# Designing a nanobody against an HMA domain-containing protein

Target, an HMA domain-containing protein from the Microgenomates group (possibly a single domain of it): MFGLFNKKPRGETITLSIDGMHCVSCSMNIDGTLEELNGVIESKTNYASGKTVIVYDPKTFSLEKSRKAIEALGYSVS

Starting nanobody: QVQLQESGGGLVQAGGSLRLSCAASGNISSSSYRGWYRQAPGKEREFVAAIFSSGRTEYADSVKGRFTISRDNAKNTVYLQMNSLKPEDTAVYYCASYHMKYWGQGTQVTVSS

Folding the sequences together gives this model.
């Protein structure tokens, strides 16, 4: 059997644009914070591009809670 | 309240290995984010490695392939295996929780040539 698999995460994805990030530590802080929220399966932030990709469970995920958590860290979400 | 305690530092010759431990106590999930940072004299604290609640790991470019972060949730402890150590790895190594809110006191790693 040829073992090609779809690499898509089991959840859905959303990409957020975030302003105010200037270093790797910013990326780590955002990802660590988001991964503690209900419905967030994985978060990967690239501080240079200003993008955060969230893999989430649509049954429990709240974009508003994610946005508020990021803003509480001192960043802006567009 | 969270307390983080680093251990395992010491003096080692270049090319050697050390394993650092970060034991956590208090109101913190054993699966929560842990990061390792280091600070050499006269320099700012810099990122070394992290493990996220998802199990994803990240490393600074300067340590990739040499350092490995891992976690033992039963012991609420995160480890940093440091191989092929170089004099430029000399620093105080700190463990941090999420938000970089809680930090340990640090453990000294000194790599001699």
């Amino acid at each position: 059997m040829f073992g090609l698999f779809n690499k898509k995460p089991r959840g859905e994805t959303i990409t957020l644009s975030i302003d105010g990030m200037h270093c790797v530590s910013c990326s780590m802080n955002i990802d660590g914070t988001l991964e503690e929220l209900n419905g967030v399966i994985e978060s990967k932030t690239n501080y240079a591009s200003g993008k955060t990709v969230i893999v989430y469970d649509p049954k429990t995920f709240s974009l508003e809670k994610s946005r508020k958590a990021i803003e509480a860290l001192g960043y802006s979400v567009s | 309240q969270v307390q983080l305690q680093e251990s395992g530092g010491g003096l080692v010759q270049a090319g050697g290995s050390l394993r650092l431990s970060c034991a956590a106590s208090g109101n913190i999930s054993s699966s929560s984010y842990r990061g390792w940072y280091r600070q050499a004299p006269g320099k700012e604290r810099e990122f070394v490695a992290a493990i996220f609640s998802s199990g994803r790991t990240e490393y600074a470019d300067s340590v990739k392939g040499r350092f490995t972060i891992s976690r033992d949730n039963a012991k609420n402890t995160v480890y940093l295996q440091m191989n092929s150590l170089k004099p430029e790895d000399t620093a105080v190594y700190y463990c941090a929780s999420y938000h970089m809110k809680y930090w340990g006191q640090g453990t000294q790693v000194t790599v001699s040539s």

The target site combines a helical face, including Val24, Met28, Asp31, Gly32, Glu35 and Glu36, with a strand running from Ile41 to Lys44. The nanobody's Tyr33, Phe47, Phe52 and Glu58 surround target Met28, while its CDR2 loop makes polar contacts with Asp31, Glu35 and the strand. Numbering is sequential along each chain and follows no antibody scheme.

All structures and binding changes here come from computation, with nothing measured in the lab. Each candidate carries one swap in the nanobody and is compared with the baseline, the best design so far.

## 1. Aspartate in place of His99

This change is predicted to help binding. In CDR3, His99 hydrogen-bonds to target Asn29 and Thr33 and packs against Thr33 and Leu73, whereas aspartate only grazes Asn29. The gain may arise elsewhere: binder Ser32 now hydrogen-bonds to target Glu36, and binder Tyr98 settles against Gly32 and Thr33. Asp99 enters the baseline.

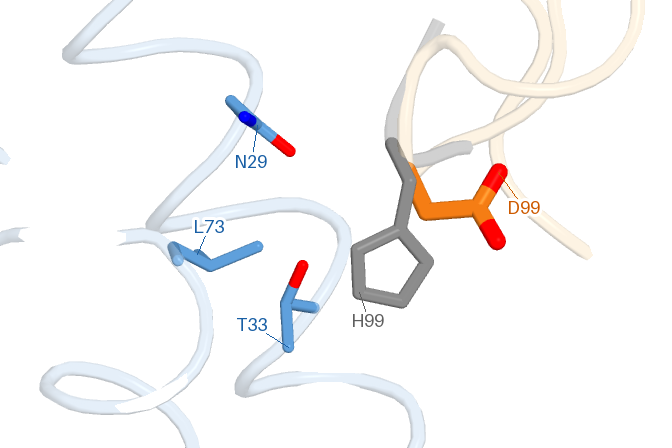
Aspartate in place of His99 near target Asn29, Thr33 and Leu73, with the old side chain gray, the new one orange and target residues blue. Dashes in these pictures mark polar contacts in a single prediction; some don't hold up in repeat predictions, and the text doesn't count them.

## 2. Leucine in place of Phe52

This mutant is classed as neutral for predicted affinity. The CDR2 phenylalanine lies across target Met28, Asp31, Gly32 and Glu35, and leucine keeps only Asp31 and Glu35. Binder Arg56 turns its packing with target Glu42 into a salt bridge, which may compensate. The baseline keeps Phe52.

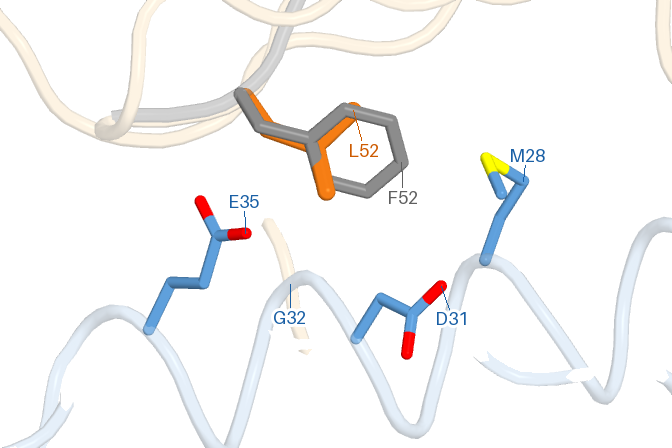
Leucine in place of Phe52, with target Met28, Asp31, Gly32 and Glu35.

## 3. Tyrosine in place of Phe52

The computed read on this swap is a large loss in affinity. No reliable binding pose emerges. The added hydroxyl may be hard to accommodate where the ring meets the target helix, and the baseline stands.

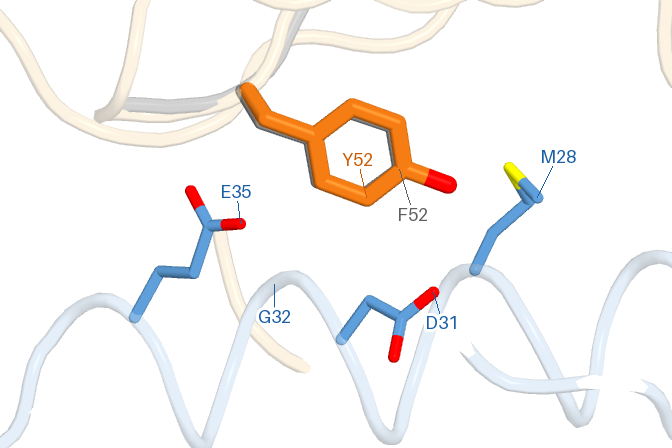
Tyrosine in place of Phe52, overlaid on the earlier pose by target Met28, Asp31, Gly32 and Glu35.

## 4. Aspartate in place of Glu58

Under this swap, the modelled interface becomes much weaker. Glu58 rests against target Met28, and the variant cannot be placed with confidence. Charge is unchanged, so side-chain reach may matter. Glu58 stays.

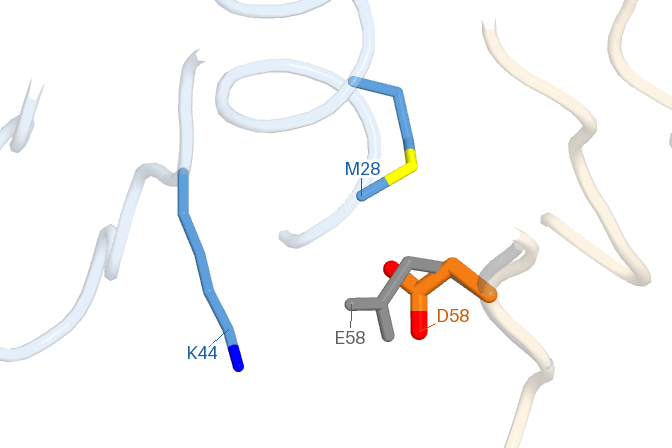
Aspartate in place of Glu58, overlaid on the earlier pose near target Met28 and Lys44.

## 5. Glutamate in place of Asp99

With glutamate here, the target is expected to find an essentially unchanged partner. The longer side chain reaches target Leu73. Binder Ser53 shifts its hydrogen bonding from target Glu35 to Glu36, while binder Ser32 lets go of Glu36. These trades appear to cancel, and Asp99 stays.

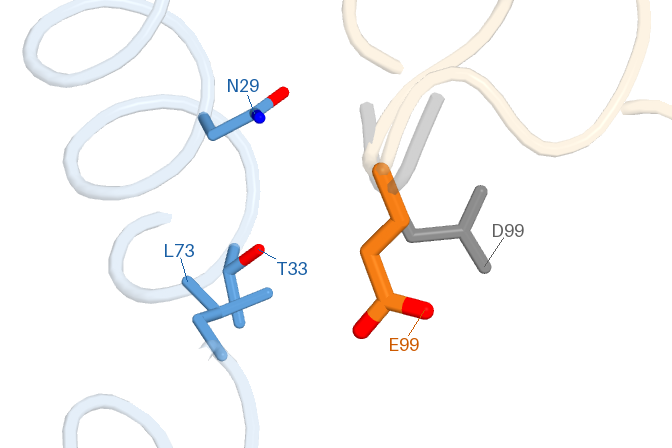
Glutamate in place of Asp99, with target Asn29, Thr33 and Leu73.

## 6. Tyrosine in place of Ser54

Once this swap is made, the predicted interaction is severely undermined. Ser54 hydrogen-bonds to target Glu35 through both backbone and side chain, and sits against Glu42. Tyrosine yields no dependable pose, perhaps because its ring is too bulky for this polar spot. Ser54 stays.

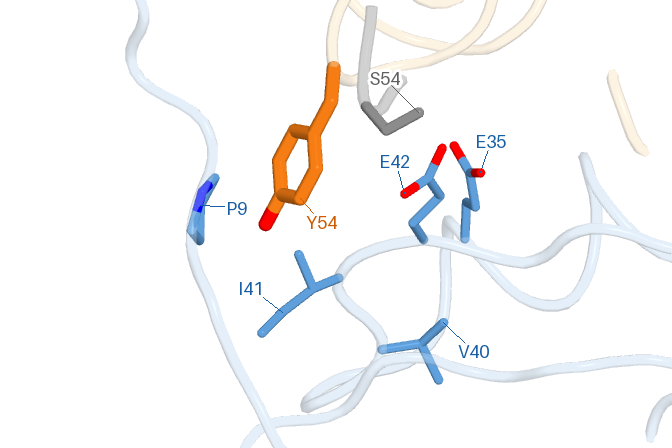
Tyrosine in place of Ser54, with target residues including Glu35, Ile41 and Glu42.

## 7. Alanine in place of Asp99

The alanine change improves predicted binding. Like aspartate, it makes only glancing contact, here with target Asn29, Thr33 and Leu73. Binder Ser53 gains a hydrogen bond to target Glu36 while losing bonds to Glu35, and binder Tyr98 leaves Thr33. The contacts do not explain the gain, though a small, uncharged residue may sit more easily beside this acidic helix. Ala99 enters the baseline.

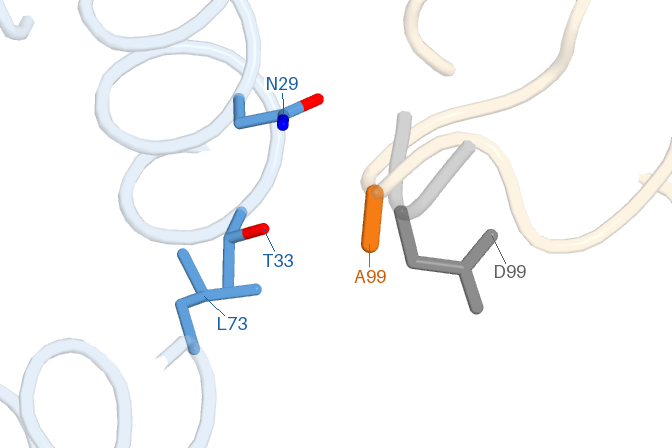
Alanine in place of Asp99, with target Asn29, Thr33 and Leu73.

## 8. Leucine in place of Phe52, with Ala99

This mutant is predicted to be strongly affinity-reducing. The ring's contacts along the target helix give way to an uncertain pose. Leucine was tolerated alongside Asp99, so its effect appears to depend on the rest of the binder. The baseline holds.

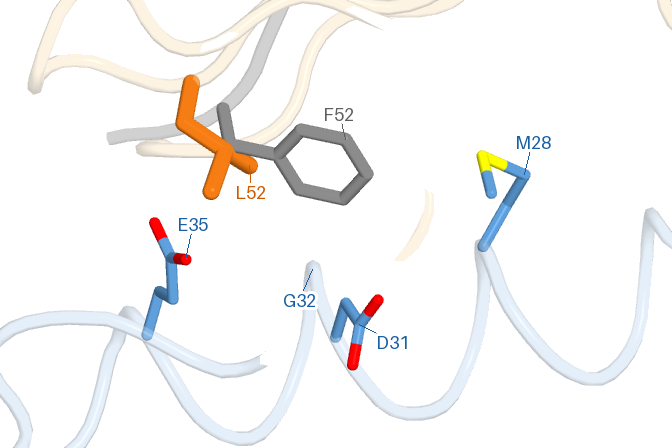
Leucine in place of Phe52, overlaid on the earlier pose by target Met28, Asp31, Gly32 and Glu35.

## 9. Asparagine in place of Phe52

The prediction here is a steep drop in affinity, with no trustworthy pose. A small polar amide is probably a poor substitute for a ring covering target Met28 and Gly32. Phe52 stays.

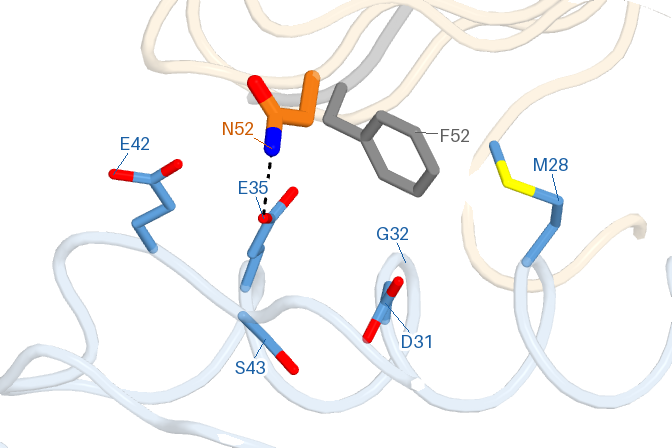
Asparagine in place of Phe52, with target residues including Met28, Asp31, Gly32 and Glu35.

## 10. Valine in place of Ala50

With valine, the interface is expected to become far weaker. Ala50 only brushes target Met28, and the variant finds no convincing pose. A branched side chain may crowd the binder residues around that methionine. Ala50 stays.

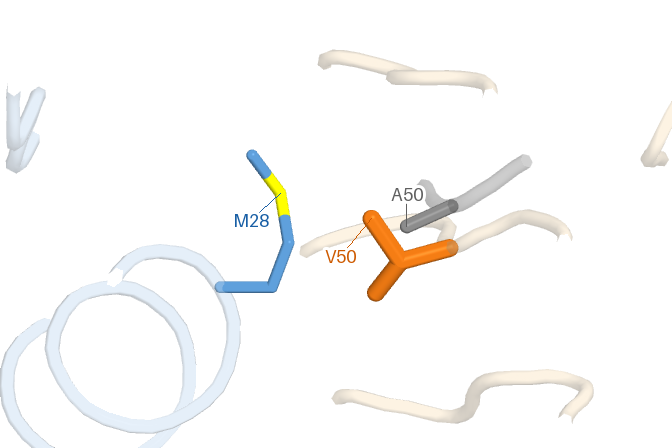
Valine in place of Ala50, beside target Met28.

## 11. Lysine in place of Ser53

If lysine goes in here, the target is predicted to find a tighter partner. It keeps serine's backbone hydrogen bond and packing with target Glu35 but gives up the hydrogen bond to Glu36. No salt bridge appears, so the benefit may be a general attraction between its positive charge and these glutamates. Lys53 enters the baseline.

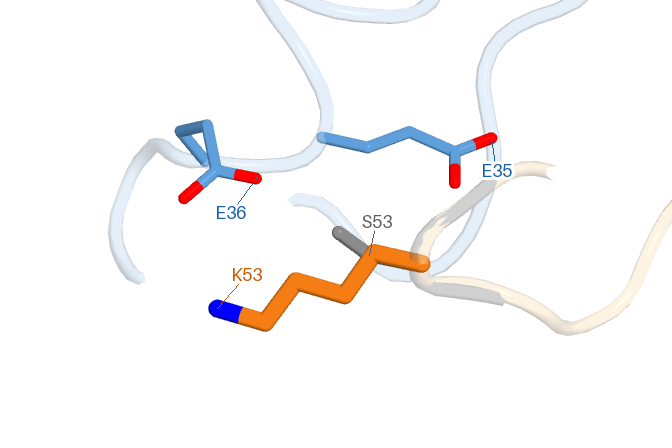
Lysine in place of Ser53, with target Glu35 and Glu36.

## 12. Methionine in place of Glu58

Once methionine is introduced, the modelled interaction is badly weakened. It still touches target Met28, but binder Tyr33 no longer does. Since aspartate also fares poorly, this position may need both glutamate's length and its charge. Glu58 stays.

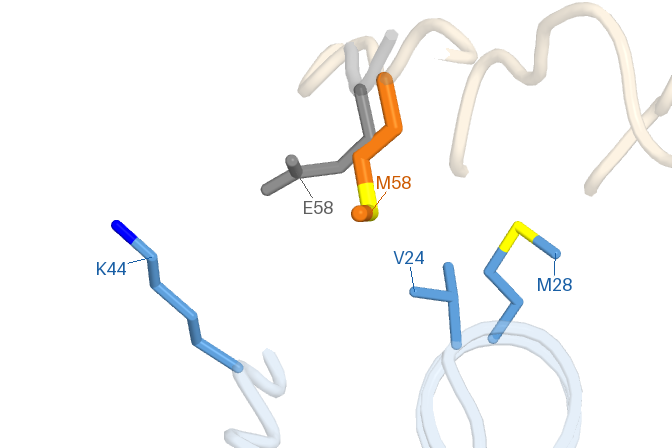
Methionine in place of Glu58, with target Val24, Met28 and Lys44.

## 13. Asparagine in place of Phe52, with Lys53

This change sharply hurts predicted binding. Again no reliable pose forms, suggesting that the neighboring lysine cannot make up for the ring's lost cover of the target helix. The baseline is unchanged.

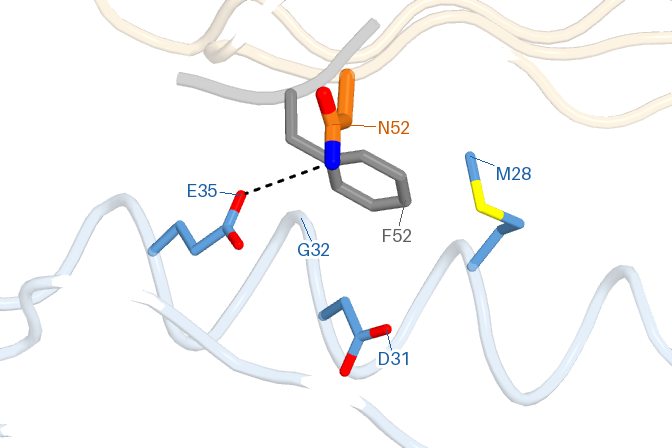
Asparagine in place of Phe52, with target Met28, Asp31, Gly32 and Glu35.

## 14. Tyrosine in place of Arg56

Computation classes this mutant as strongly affinity-reducing. Arg56 bridges the target's helix and strand, forming a salt bridge with Asp31, hydrogen-bonding to the Ser43 backbone and lying against Lys44. Tyrosine keeps only the Lys44 packing, so the polar links probably matter most. Arg56 stays.

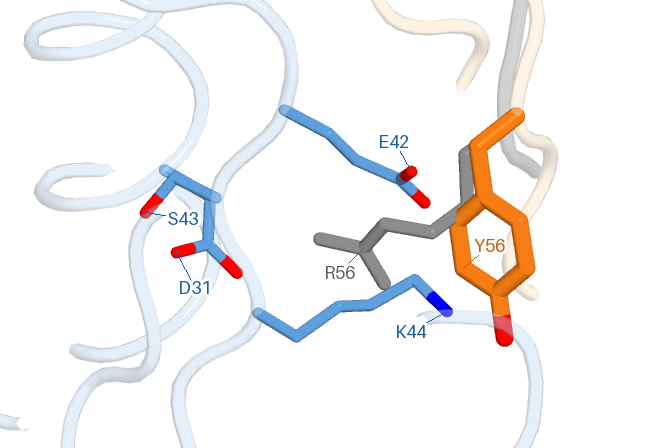
Tyrosine in place of Arg56, with target Asp31, Glu42, Ser43 and Lys44.

## 15. Alanine in place of Arg56

The modelled verdict is a major loss in affinity. Alanine drops arginine's contacts and merely skims target Glu42. Binder Lys53 also loses its backbone bond to Glu35, and binder Ser54 leaves Glu42. A new salt bridge from binder Glu58 to target Lys44 is apparently not enough, and Arg56 stays.

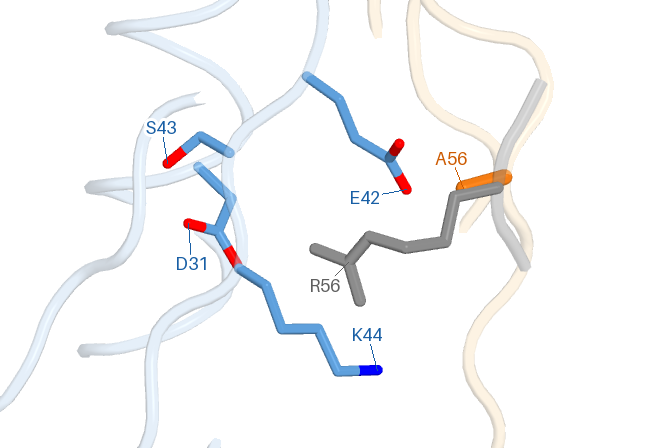
Alanine in place of Arg56, with target Asp31, Glu42, Ser43 and Lys44.

## 16. Tyrosine in place of Phe52, with Lys53 and Ala99

Under this swap, the predicted interface becomes much weaker. Tyrosine retains target Met28, Asp31 and Gly32 but loses Glu35. Binder Tyr33 and Glu58 come off Met28, and binder Phe47 comes off Val24, suggesting that the hydroxyl disturbs the wider fit. Phe52 stays.

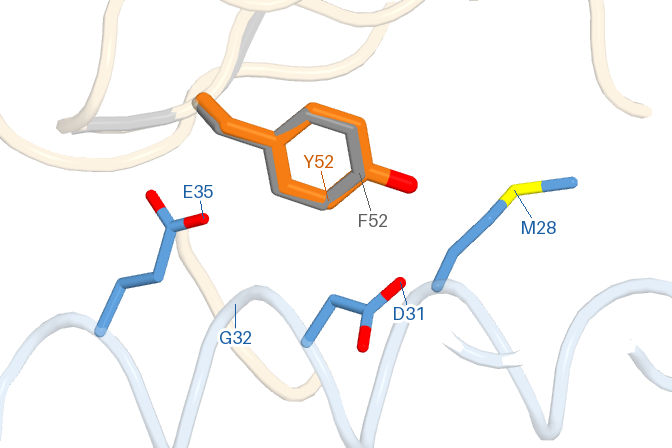
Tyrosine in place of Phe52, with target Met28, Asp31, Gly32 and Glu35.

## 17. Isoleucine in place of Phe52

With isoleucine, the target is expected to find a far looser partner. The side chain touches target Met28 and Gly32 but misses Asp31 and Glu35. Binder Tyr33 moves from Gly32 to Asn29, and Phe47 from Met28 to Ser25. Binder Ser32 gains a backbone bond to Glu36 as Lys53 loses its own to Glu35. Hydrophobicity alone seems insufficient to hold the arrangement, and the baseline stands.

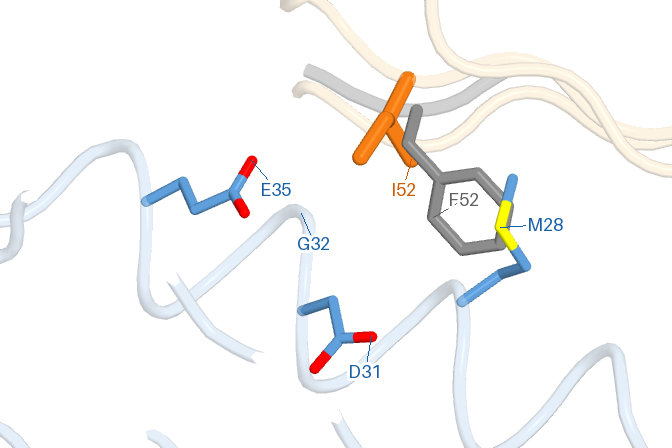
Isoleucine in place of Phe52, with the old binder overlaid on the new pose by target Met28, Asp31, Gly32 and Glu35.

## The resulting design

The best design carries lysine in place of Ser53 and alanine in place of His99. Its predicted binding is far better than the starting nanobody's, and its interface is modelled with confidence.

Final sequence: QVQLQESGGGLVQAGGSLRLSCAASGNISSSSYRGWYRQAPGKEREFVAAIFKSGRTEYADSVKGRFTISRDNAKNTVYLQMNSLKPEDTAVYYCASYAMKYWGQGTQVTVSS

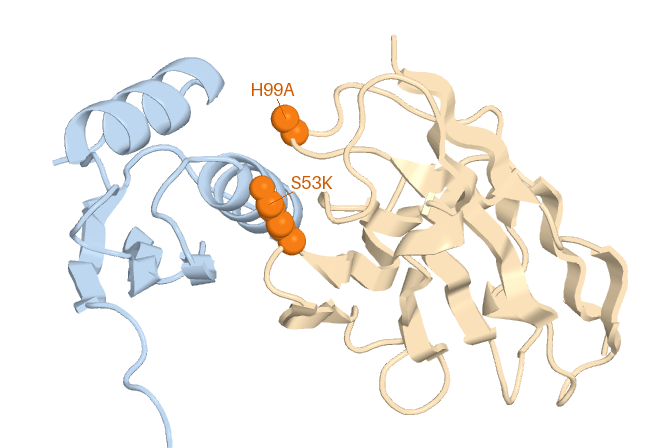
The final complex, with the target pale blue, the binder pale orange and side chains that differ from the start shown as orange spheres.

## What this target wants

The predictions favor a close-fitting cluster around target Met28, built from binder Tyr33, Phe47, Phe52 and Glu58, with a small residue at position 50. Phenylalanine is the dependable choice at 52: tyrosine, asparagine and isoleucine fare much worse, and leucine is tolerated only alongside Asp99. Shortening Glu58 or making it hydrophobic is also disfavored.

Along the target's acidic patch, they favor arginine at binder position 56 to link Asp31 with the strand, serine at 54 to hydrogen-bond with Glu35, and lysine at 53 near Glu35 and Glu36. Tyrosine at 54 or 56, and alanine at 56, are best avoided.

In CDR3, binder Tyr98 and Met100 pack against the target helix, though neither is varied here. Between them, the predictions prefer small, neutral alanine at 99 over acidic residues or histidine, even though histidine makes richer direct contact.